# Exploring a minibinder against a Sel1 repeat protein

The target is a Sel1 repeat family protein from Saccharospirillaceae.

Target sequence: MLFRILQWAFHQRWLTWSKKLHGYLMKGFARLADRGDGDAQELYGFLLLFKGADQPSRSAGAQYLLRCVSVERPKVCWQLHRLYQEGKLVGFSQDSQRAQTYLDLAKQAGHPLALDLPLTEV

Starting binder: NSEEELTEEDLEELAKLMPKVEKLSKKDLKKAKTILSKIMRKYKKELGEGSEEADKMLSEIKKVKTAKEFKKFLN

Backbone model:
């Protein structure tokens, strides 16, 4: 139930003007993610990656995505492929081998954008 | 008939009430406070850590008497 409440809260625009509640609920997400809840790691990881104020916060988000990556999480696989392909995030320097690994996982997971890429030349 | 149990209907109702929090009637203010308190109690029960923050929040919610006070508390 707590994850459901936090997921619901993430979509509430009125929470953006309530710093007290927003901060308290985000601490809940962080605690669930730190305890190893994969759904929380995915949701909080993406939140930090796209809404983080600076490179360290966004990198912390991407690290949560690393901790929950699996073929059951196509969006995480695809995002990690992009992070290592582009190399624009601190802690995620360009790495073609890792980028290919996560592209292969994203294809295995059925991610639409991964499946639409042309065949890679050797 | 459990007032302690948080429901999906509670979440939907709170989402409807809170965008206009400063204009809530006394009846709707009481409803919003009740639902928010249910959320904080569930949060406290499931996480354990941060119980002092949850208790402080629950106490502050009880002290709110008007919609303007509620808006100020939430900031």
């Amino acid at each position: 139930m707590l994850f459901r409440i936090l997921q619901w809260a993430f979509h509430q625009r009125w929470l953006t003007w309530s710093k007290k509640l927003h901060g308290y609920l985000m601490k809940g997400f962080a605690r669930l993610a730190d305890r190893g809840d994969g759904d929380a790691q995915e949701l909080y990881g993406f939140l930090l990656l796209f809404k983080g104020a600076d490179q360290p916060s966004r990198s912390a988000g991407a690290q949560y995505l690393l901790r929950c990556v699996s073929v059951e999480r196509p969006k995480v696989c695809w995002q990690l492929h992009r992070l290592y392909q582009e190399g624009k995030l601190v802690g995620f320097s360009q790495d073609s081998q890792r980028a290919q690994t996560y592209l292969d996982l994203a294809k295995q997971a059925g991610h639409p954008l991964a499946l639409d890429l042309p065949l890679t030349e050797v | 008939n459990s007032e302690e149990e948080l429901t999906e209907e509670d979440l939907e109702e709170l989402a409807k009430l809170m965008p206009k929090v400063e204009k809530l009637s006394k009846k709707d203010l009481k409803k919003a406070k009740t639902i928010l308190s249910k959320i904080m109690r569930k949060y406290k029960k499931e996480l354990g850590e941060g119980s002092e923050e949850a208790d402080k929040m629950l106490s502050e919610i009880k002290k709110v008497k008007t919609a303007k006070e509620f808006k100020k508390f939430l900031n």

Nothing here is measured in a lab: the structures are predicted, and each effect is judged from the modelled interface.

## 1. What do L14I, A54K and K71H do together?

Binder L14 rests against target W8 and W14, the backbone of A54 hydrogen-bonds to target Y24, and K71 has no lasting partner. Predicted affinity decreases, so the starting design remains the incumbent, the best so far. The candidate cannot be placed reliably on the target, and no single mutation can be blamed.

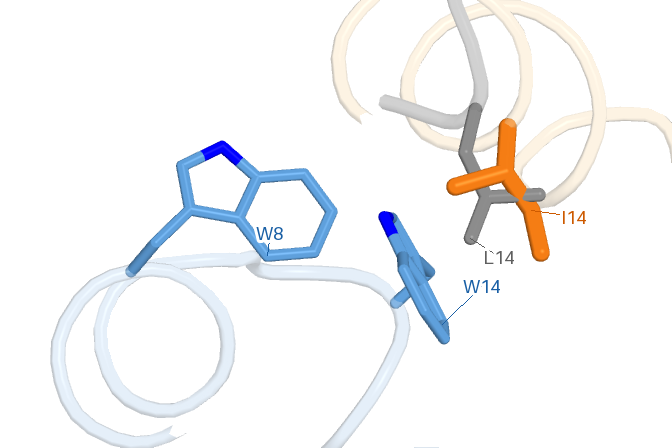
L14I beside target W8 and W14, with the old side chain gray, the new one orange and target residues blue. In every panel, a dashed line is a polar contact in that particular model; some don't hold up in repeat predictions, and the text doesn't count them.

## 2. How does Y43W fare?

Y43, in binder helix 2, touches target L2, Y24, L25 and G28 and hydrogen-bonds to the backbone of Y24 and G28. The mutation is predicted to be neutral and is not kept. Tryptophan meets target L2, L6, Y24 and L25 without those bonds, so its broader nonpolar surface may offset their loss.

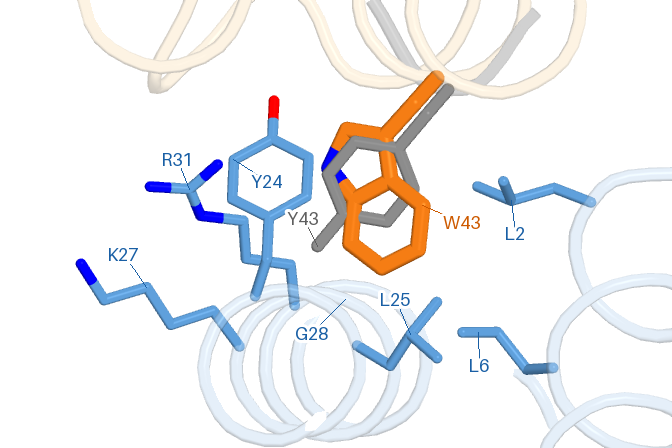
Y43W among target L2, L6, Y24, L25 and G28.

## 3. What about Y43V?

The same tyrosine, with its bonds to target Y24 and G28, gives way to a small branched side chain. Predicted affinity increases, making this the incumbent. Valine still touches target L2, Y24 and L25, while binder M40, L47 and A54 gain contacts with target L21, G28 and Y24, respectively. The smaller residue may let its neighbors settle closer.

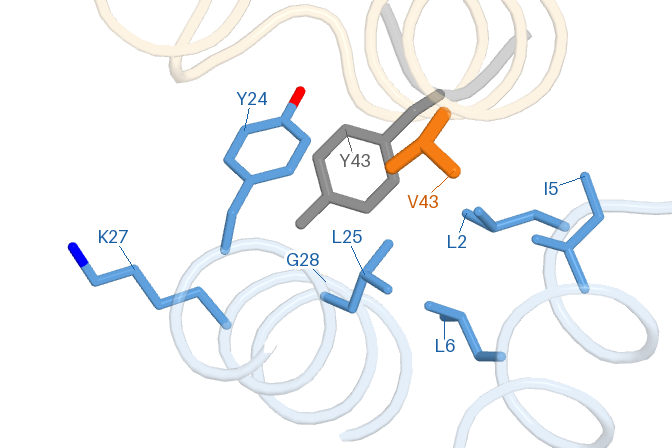
Y43V with target L2, Y24, L25 and G28.

## 4. Does K42R make a difference?

Binder K42, also in helix 2, lies against target M1 and I5. The mutation is computed to be favorable and joins V43 in the incumbent. Arginine contacts target L2 and I5, binder E46 reaches target R31 and L32, and the backbone of binder M40 bonds to target Y24. Since the charge is unchanged, arginine's longer reach and flat tip may be what helps.

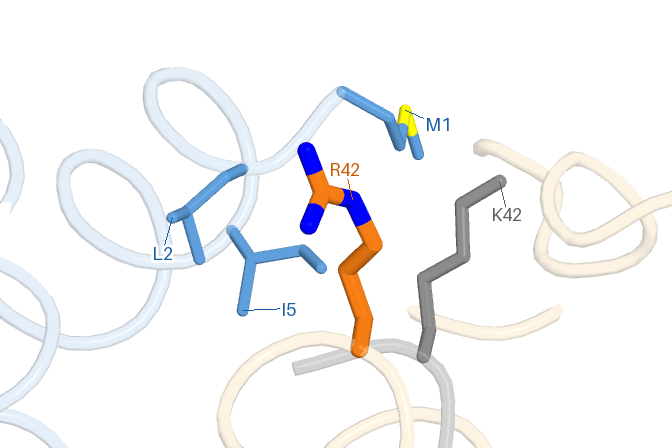
K42R next to target M1, L2 and I5.

## 5. What happens with V43Y?

Binder V43, now touching only target Y24, reverts to tyrosine. This candidate comes out far behind in the prediction, and valine stays. The ring covers target L2, Y24, L25 and G28 without its original hydrogen bonds. Binder R42 loses target L2, and binder M40 and K44 lose backbone bonds to target Y24, suggesting that in this setting the ring disturbs its neighbors' fit.

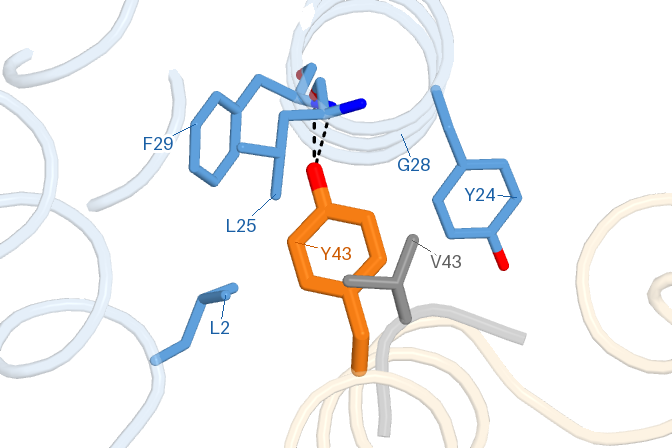
V43Y amid target L2, Y24, L25, G28 and F29.

## 6. What is the effect of E53W?

E53, in binder helix 3, leans on target Y24 and forms a salt bridge with target K27. Predicted affinity decreases sharply, and the incumbent stands. Tryptophan still touches Y24 but cannot pair with lysine's positive charge. The lost bridge is a likely cause, perhaps along with the added bulk.

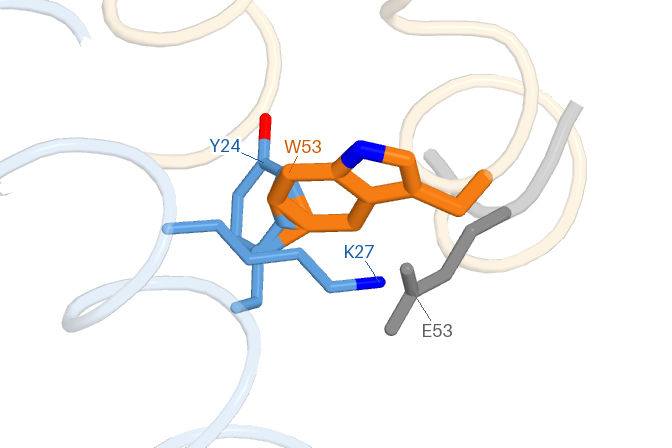
E53W alongside target Y24 and K27.

## 7. How does M40F compare?

Binder M40, in helix 2, contacts target L21 and Y24 and bonds to the latter through its backbone. The mutation is computed to be unfavorable and is dropped. Phenylalanine preserves these contacts, but binder M57 loses target L21. A rigid ring may share this space less easily than flexible methionine.

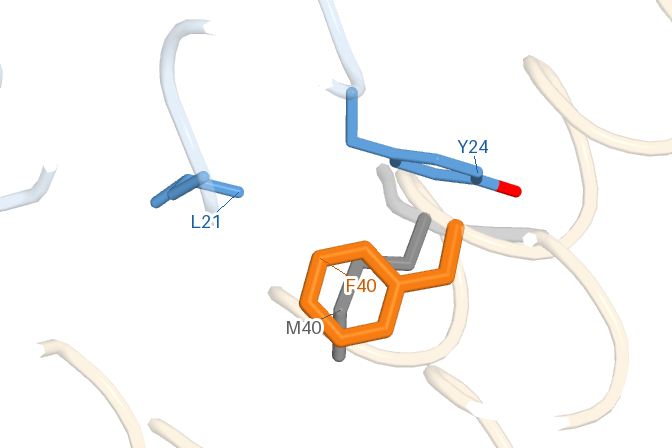
M40F with target L21 and Y24.

## 8. What does L74E do?

In binder helix 4, L74 touches target S18 and makes a backbone hydrogen bond to it. Glutamate is predicted to be strongly deleterious, so leucine remains. No dependable bound arrangement emerges. One possibility is that a charge is poorly tolerated so near the hydrophobic target residues W17 and L21.

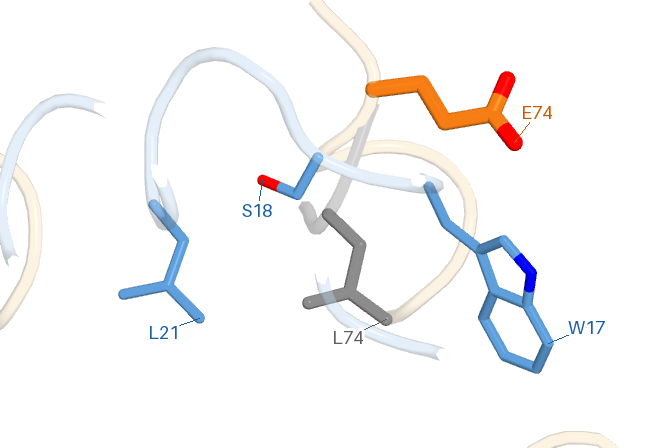
L74E laid onto the earlier design's pose, near target W17, S18 and L21.

## 9. Where does A54L land?

The small A54 of binder helix 3 sits against target Y24. Leucine comes out far behind in the prediction and is not adopted. It still touches Y24, but binder M40 loses both its packing and its bond there, and binder P19 loses target W14. The larger side chain probably crowds the site.

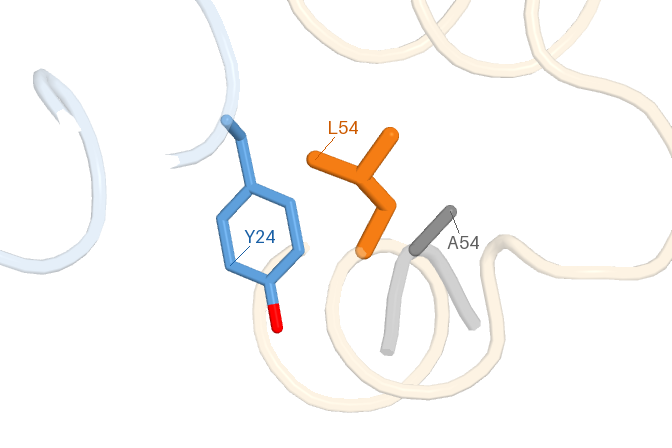
A54L beside target Y24.

## 10. Does E60S change anything?

E60, farther along binder helix 3, forms a salt bridge with target K20. Predicted affinity is about the same, and the incumbent is retained. Serine finds no consistent partner, and binder M57 also loses K20. The bridge seems to contribute little, as is common for charge pairs exposed to water.

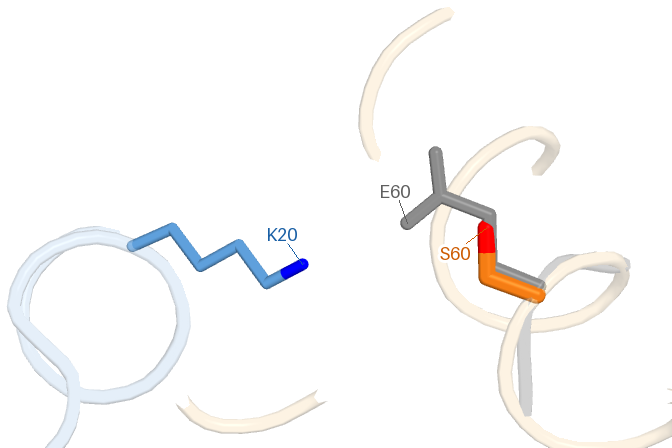
E60S near target K20.

## 11. What comes of combining E8D, M18L and M57Y?

In binder helix 1, E8 pairs with target R4 and M18 touches target W14; in helix 3, M57 spans target K20, L21 and Y24. The combination is computed to be highly unfavorable and is discarded. D8 and L18 keep their partners, but Y57 misses L21, and binder L14 and P19 lose target W14. Either methionine replacement could upset the packing, though no mutation is isolated.

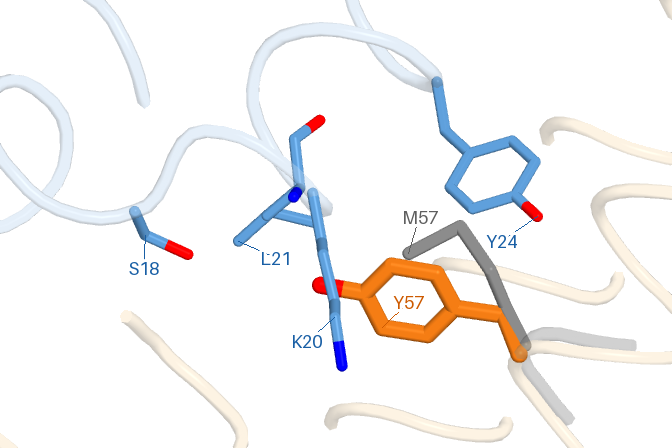
M57Y with target S18, K20, L21 and Y24.

## 12. How do R42K, A54L and M57I fare as a set?

Binder R42 contacts target L2 and I5, A54 meets target Y24, and M57 covers target K20, L21 and Y24. Predicted affinity decreases steeply, and none is kept. K42 trades target L2 for M1, I57 holds only L21, and L54 stays on Y24 while binder M40 again loses it. A54L alone carries a large predicted penalty, so it may explain much of this one.

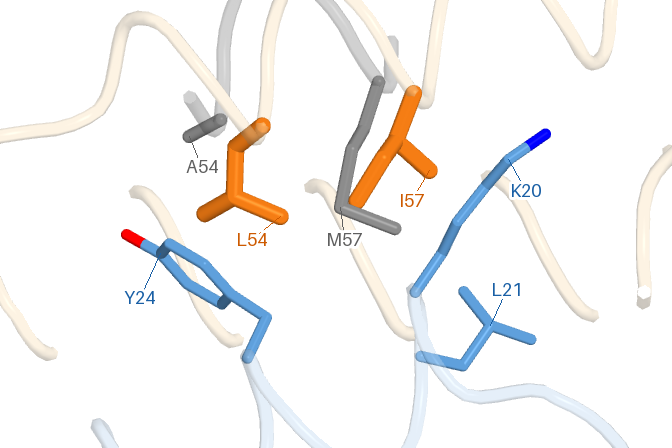
M57I and A54L around target K20, L21 and Y24.

## 13. What do A15R, V43Y and N75Q do together?

A15, in binder helix 1, grazes target W8, Q12 and W14. Binder V43 touches target Y24, and the terminal N75 just brushes target W17. The candidate comes out ahead in the prediction, and all three mutations enter the incumbent.

R15 remains peripheral, while Q75 makes a backbone-to-backbone hydrogen bond with target K19. Y43 contacts target L6, Y24 and G28 and regains its bonds to the backbone of the last two. Since V43Y alone is computed to be highly unfavorable, one or both companions may allow a fit that satisfies the tyrosine's hydroxyl.

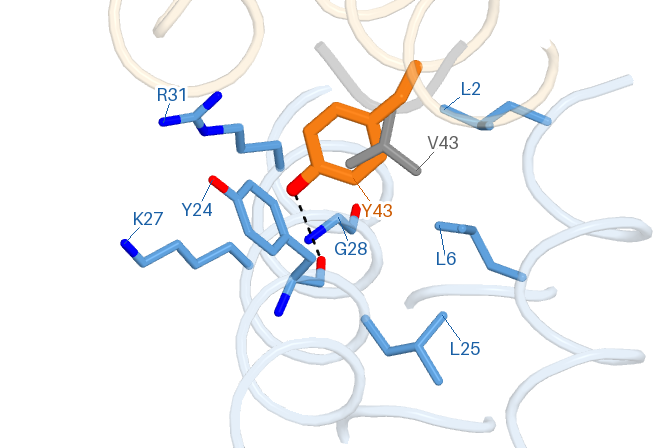
V43Y surrounded by target L2, L6, Y24, L25 and G28.

## 14. What is the effect of S51V?

S51, in binder helix 3, has no regular contact with the target. The mutation is predicted to be deleterious, and serine stays. Valine has no partner either, so local contacts do not explain the result. Elsewhere some contacts form and others break, including the backbone bond from binder E53 to target Y24, which suggests an indirect effect.

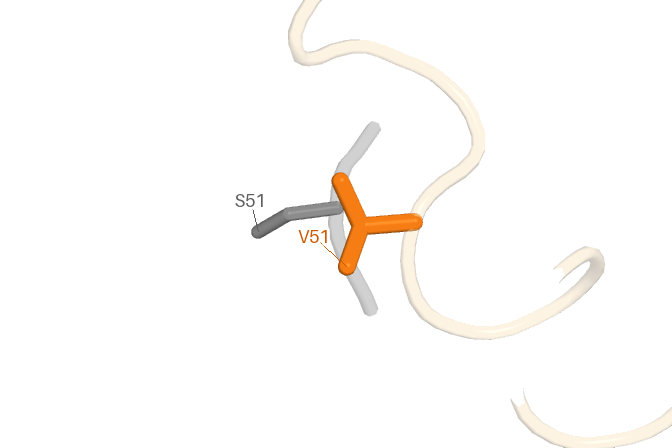
S51V, with no target residue close enough to draw.

## 15. How does E69D compare?

E69, in binder helix 4, also lacks a steady target partner. Aspartate comes out about level in the prediction, leaving the incumbent in place. It makes no lasting contact either, and shortening a side chain here while preserving its charge probably disturbs little.

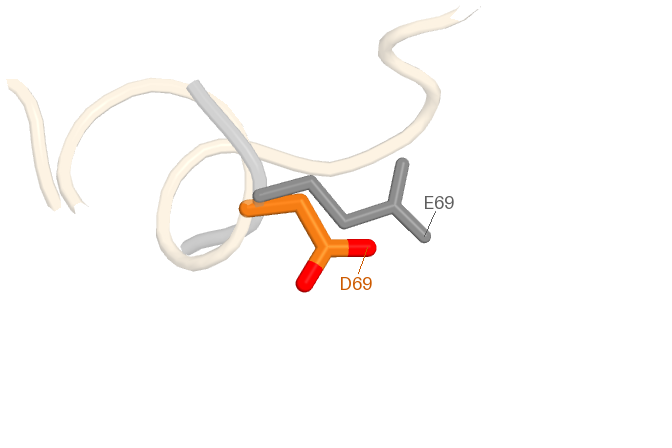
E69D, with no target residue within drawing range.

## 16. What happens with L47W, E49D and K71M?

L47, in binder helix 2, nestles against target L2, R31 and L32, with a backbone bond to target R35. The backbone of binder loop residue E49 bonds to R31, and binder K71 now touches target W17. The set is predicted to be strongly deleterious and is rejected.

W47 spreads onto target G28 and R35 but loses its backbone bond, D49 forms a salt bridge with R31, and M71 keeps W17. Binder E46 loses its bond to target L2. Tryptophan may displace helix 2, though the mutations' effects cannot be separated.

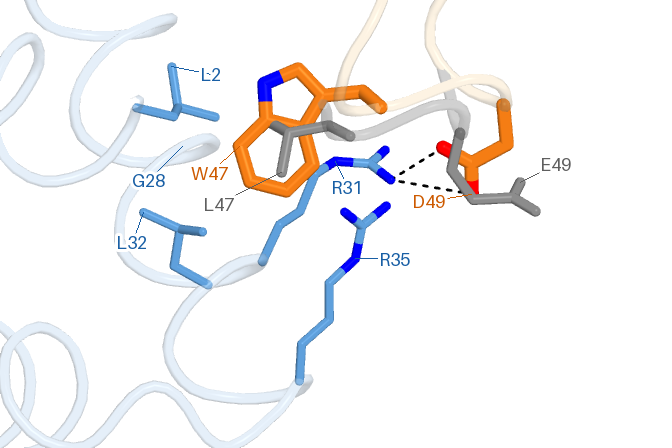
L47W and E49D with target L2, G28, R31, L32 and R35.

## 17. What does M18I do?

Binder M18 lies against target W14 and W17. Predicted affinity decreases greatly, so methionine is retained. Isoleucine touches both rings, but binder L36 loses target L21 and binder K71 loses target W17. A shorter side chain that branches near the backbone may fit the tryptophans in a way that unsettles nearby packing.

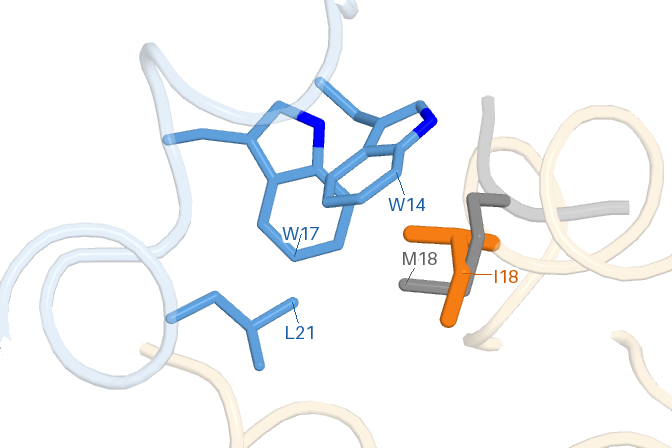
M18I near target W14, W17 and L21.

## Which design is best overall?

Candidate 13 is the best, far ahead of the start in the prediction and with a confidently modelled interface. It carries A15R, K42R and N75Q, with position 43 back at tyrosine.

Final binder: NSEEELTEEDLEELRKLMPKVEKLSKKDLKKAKTILSKIMRRYKKELGEGSEEADKMLSEIKKVKTAKEFKKFLQ

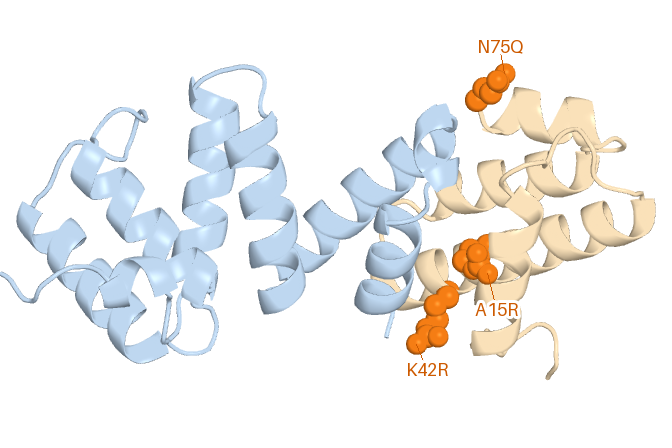
The final complex, with the target pale blue, the binder pale orange and side chains that differ from the start as orange spheres.

## What does this target want from a binder?

The predictions favor closely fitted hydrophobic side chains. Binder L11, L14, M18, P19 and V21 cover target W8, W14 and W17, while binder M40 and M57 meet target Y24. Methionine is preferred to isoleucine at binder position 18 and to phenylalanine at 40, and alanine to leucine at 54. Binder L47 sits against target L2, R31 and L32, and binder L74 against target W17 and L21.

Among charged binder residues, the predictions favor arginine at 42, beside target I5, and glutamate at 53, opposite target K27; the bridge from E60 appears dispensable. Position 43 depends on context: valine is preferred until R15 and Q75 accompany a tyrosine that bonds to the target backbone.

The modelling argues against extra bulk at binder positions 40, 53 and 54, valine at 51 and a negative charge at 74. Replacing L47 or M57 also looks risky, though that evidence comes only from combined mutations. Overall, the predictions favor side chains that preserve their neighbors' fit over ones that merely touch more of the target.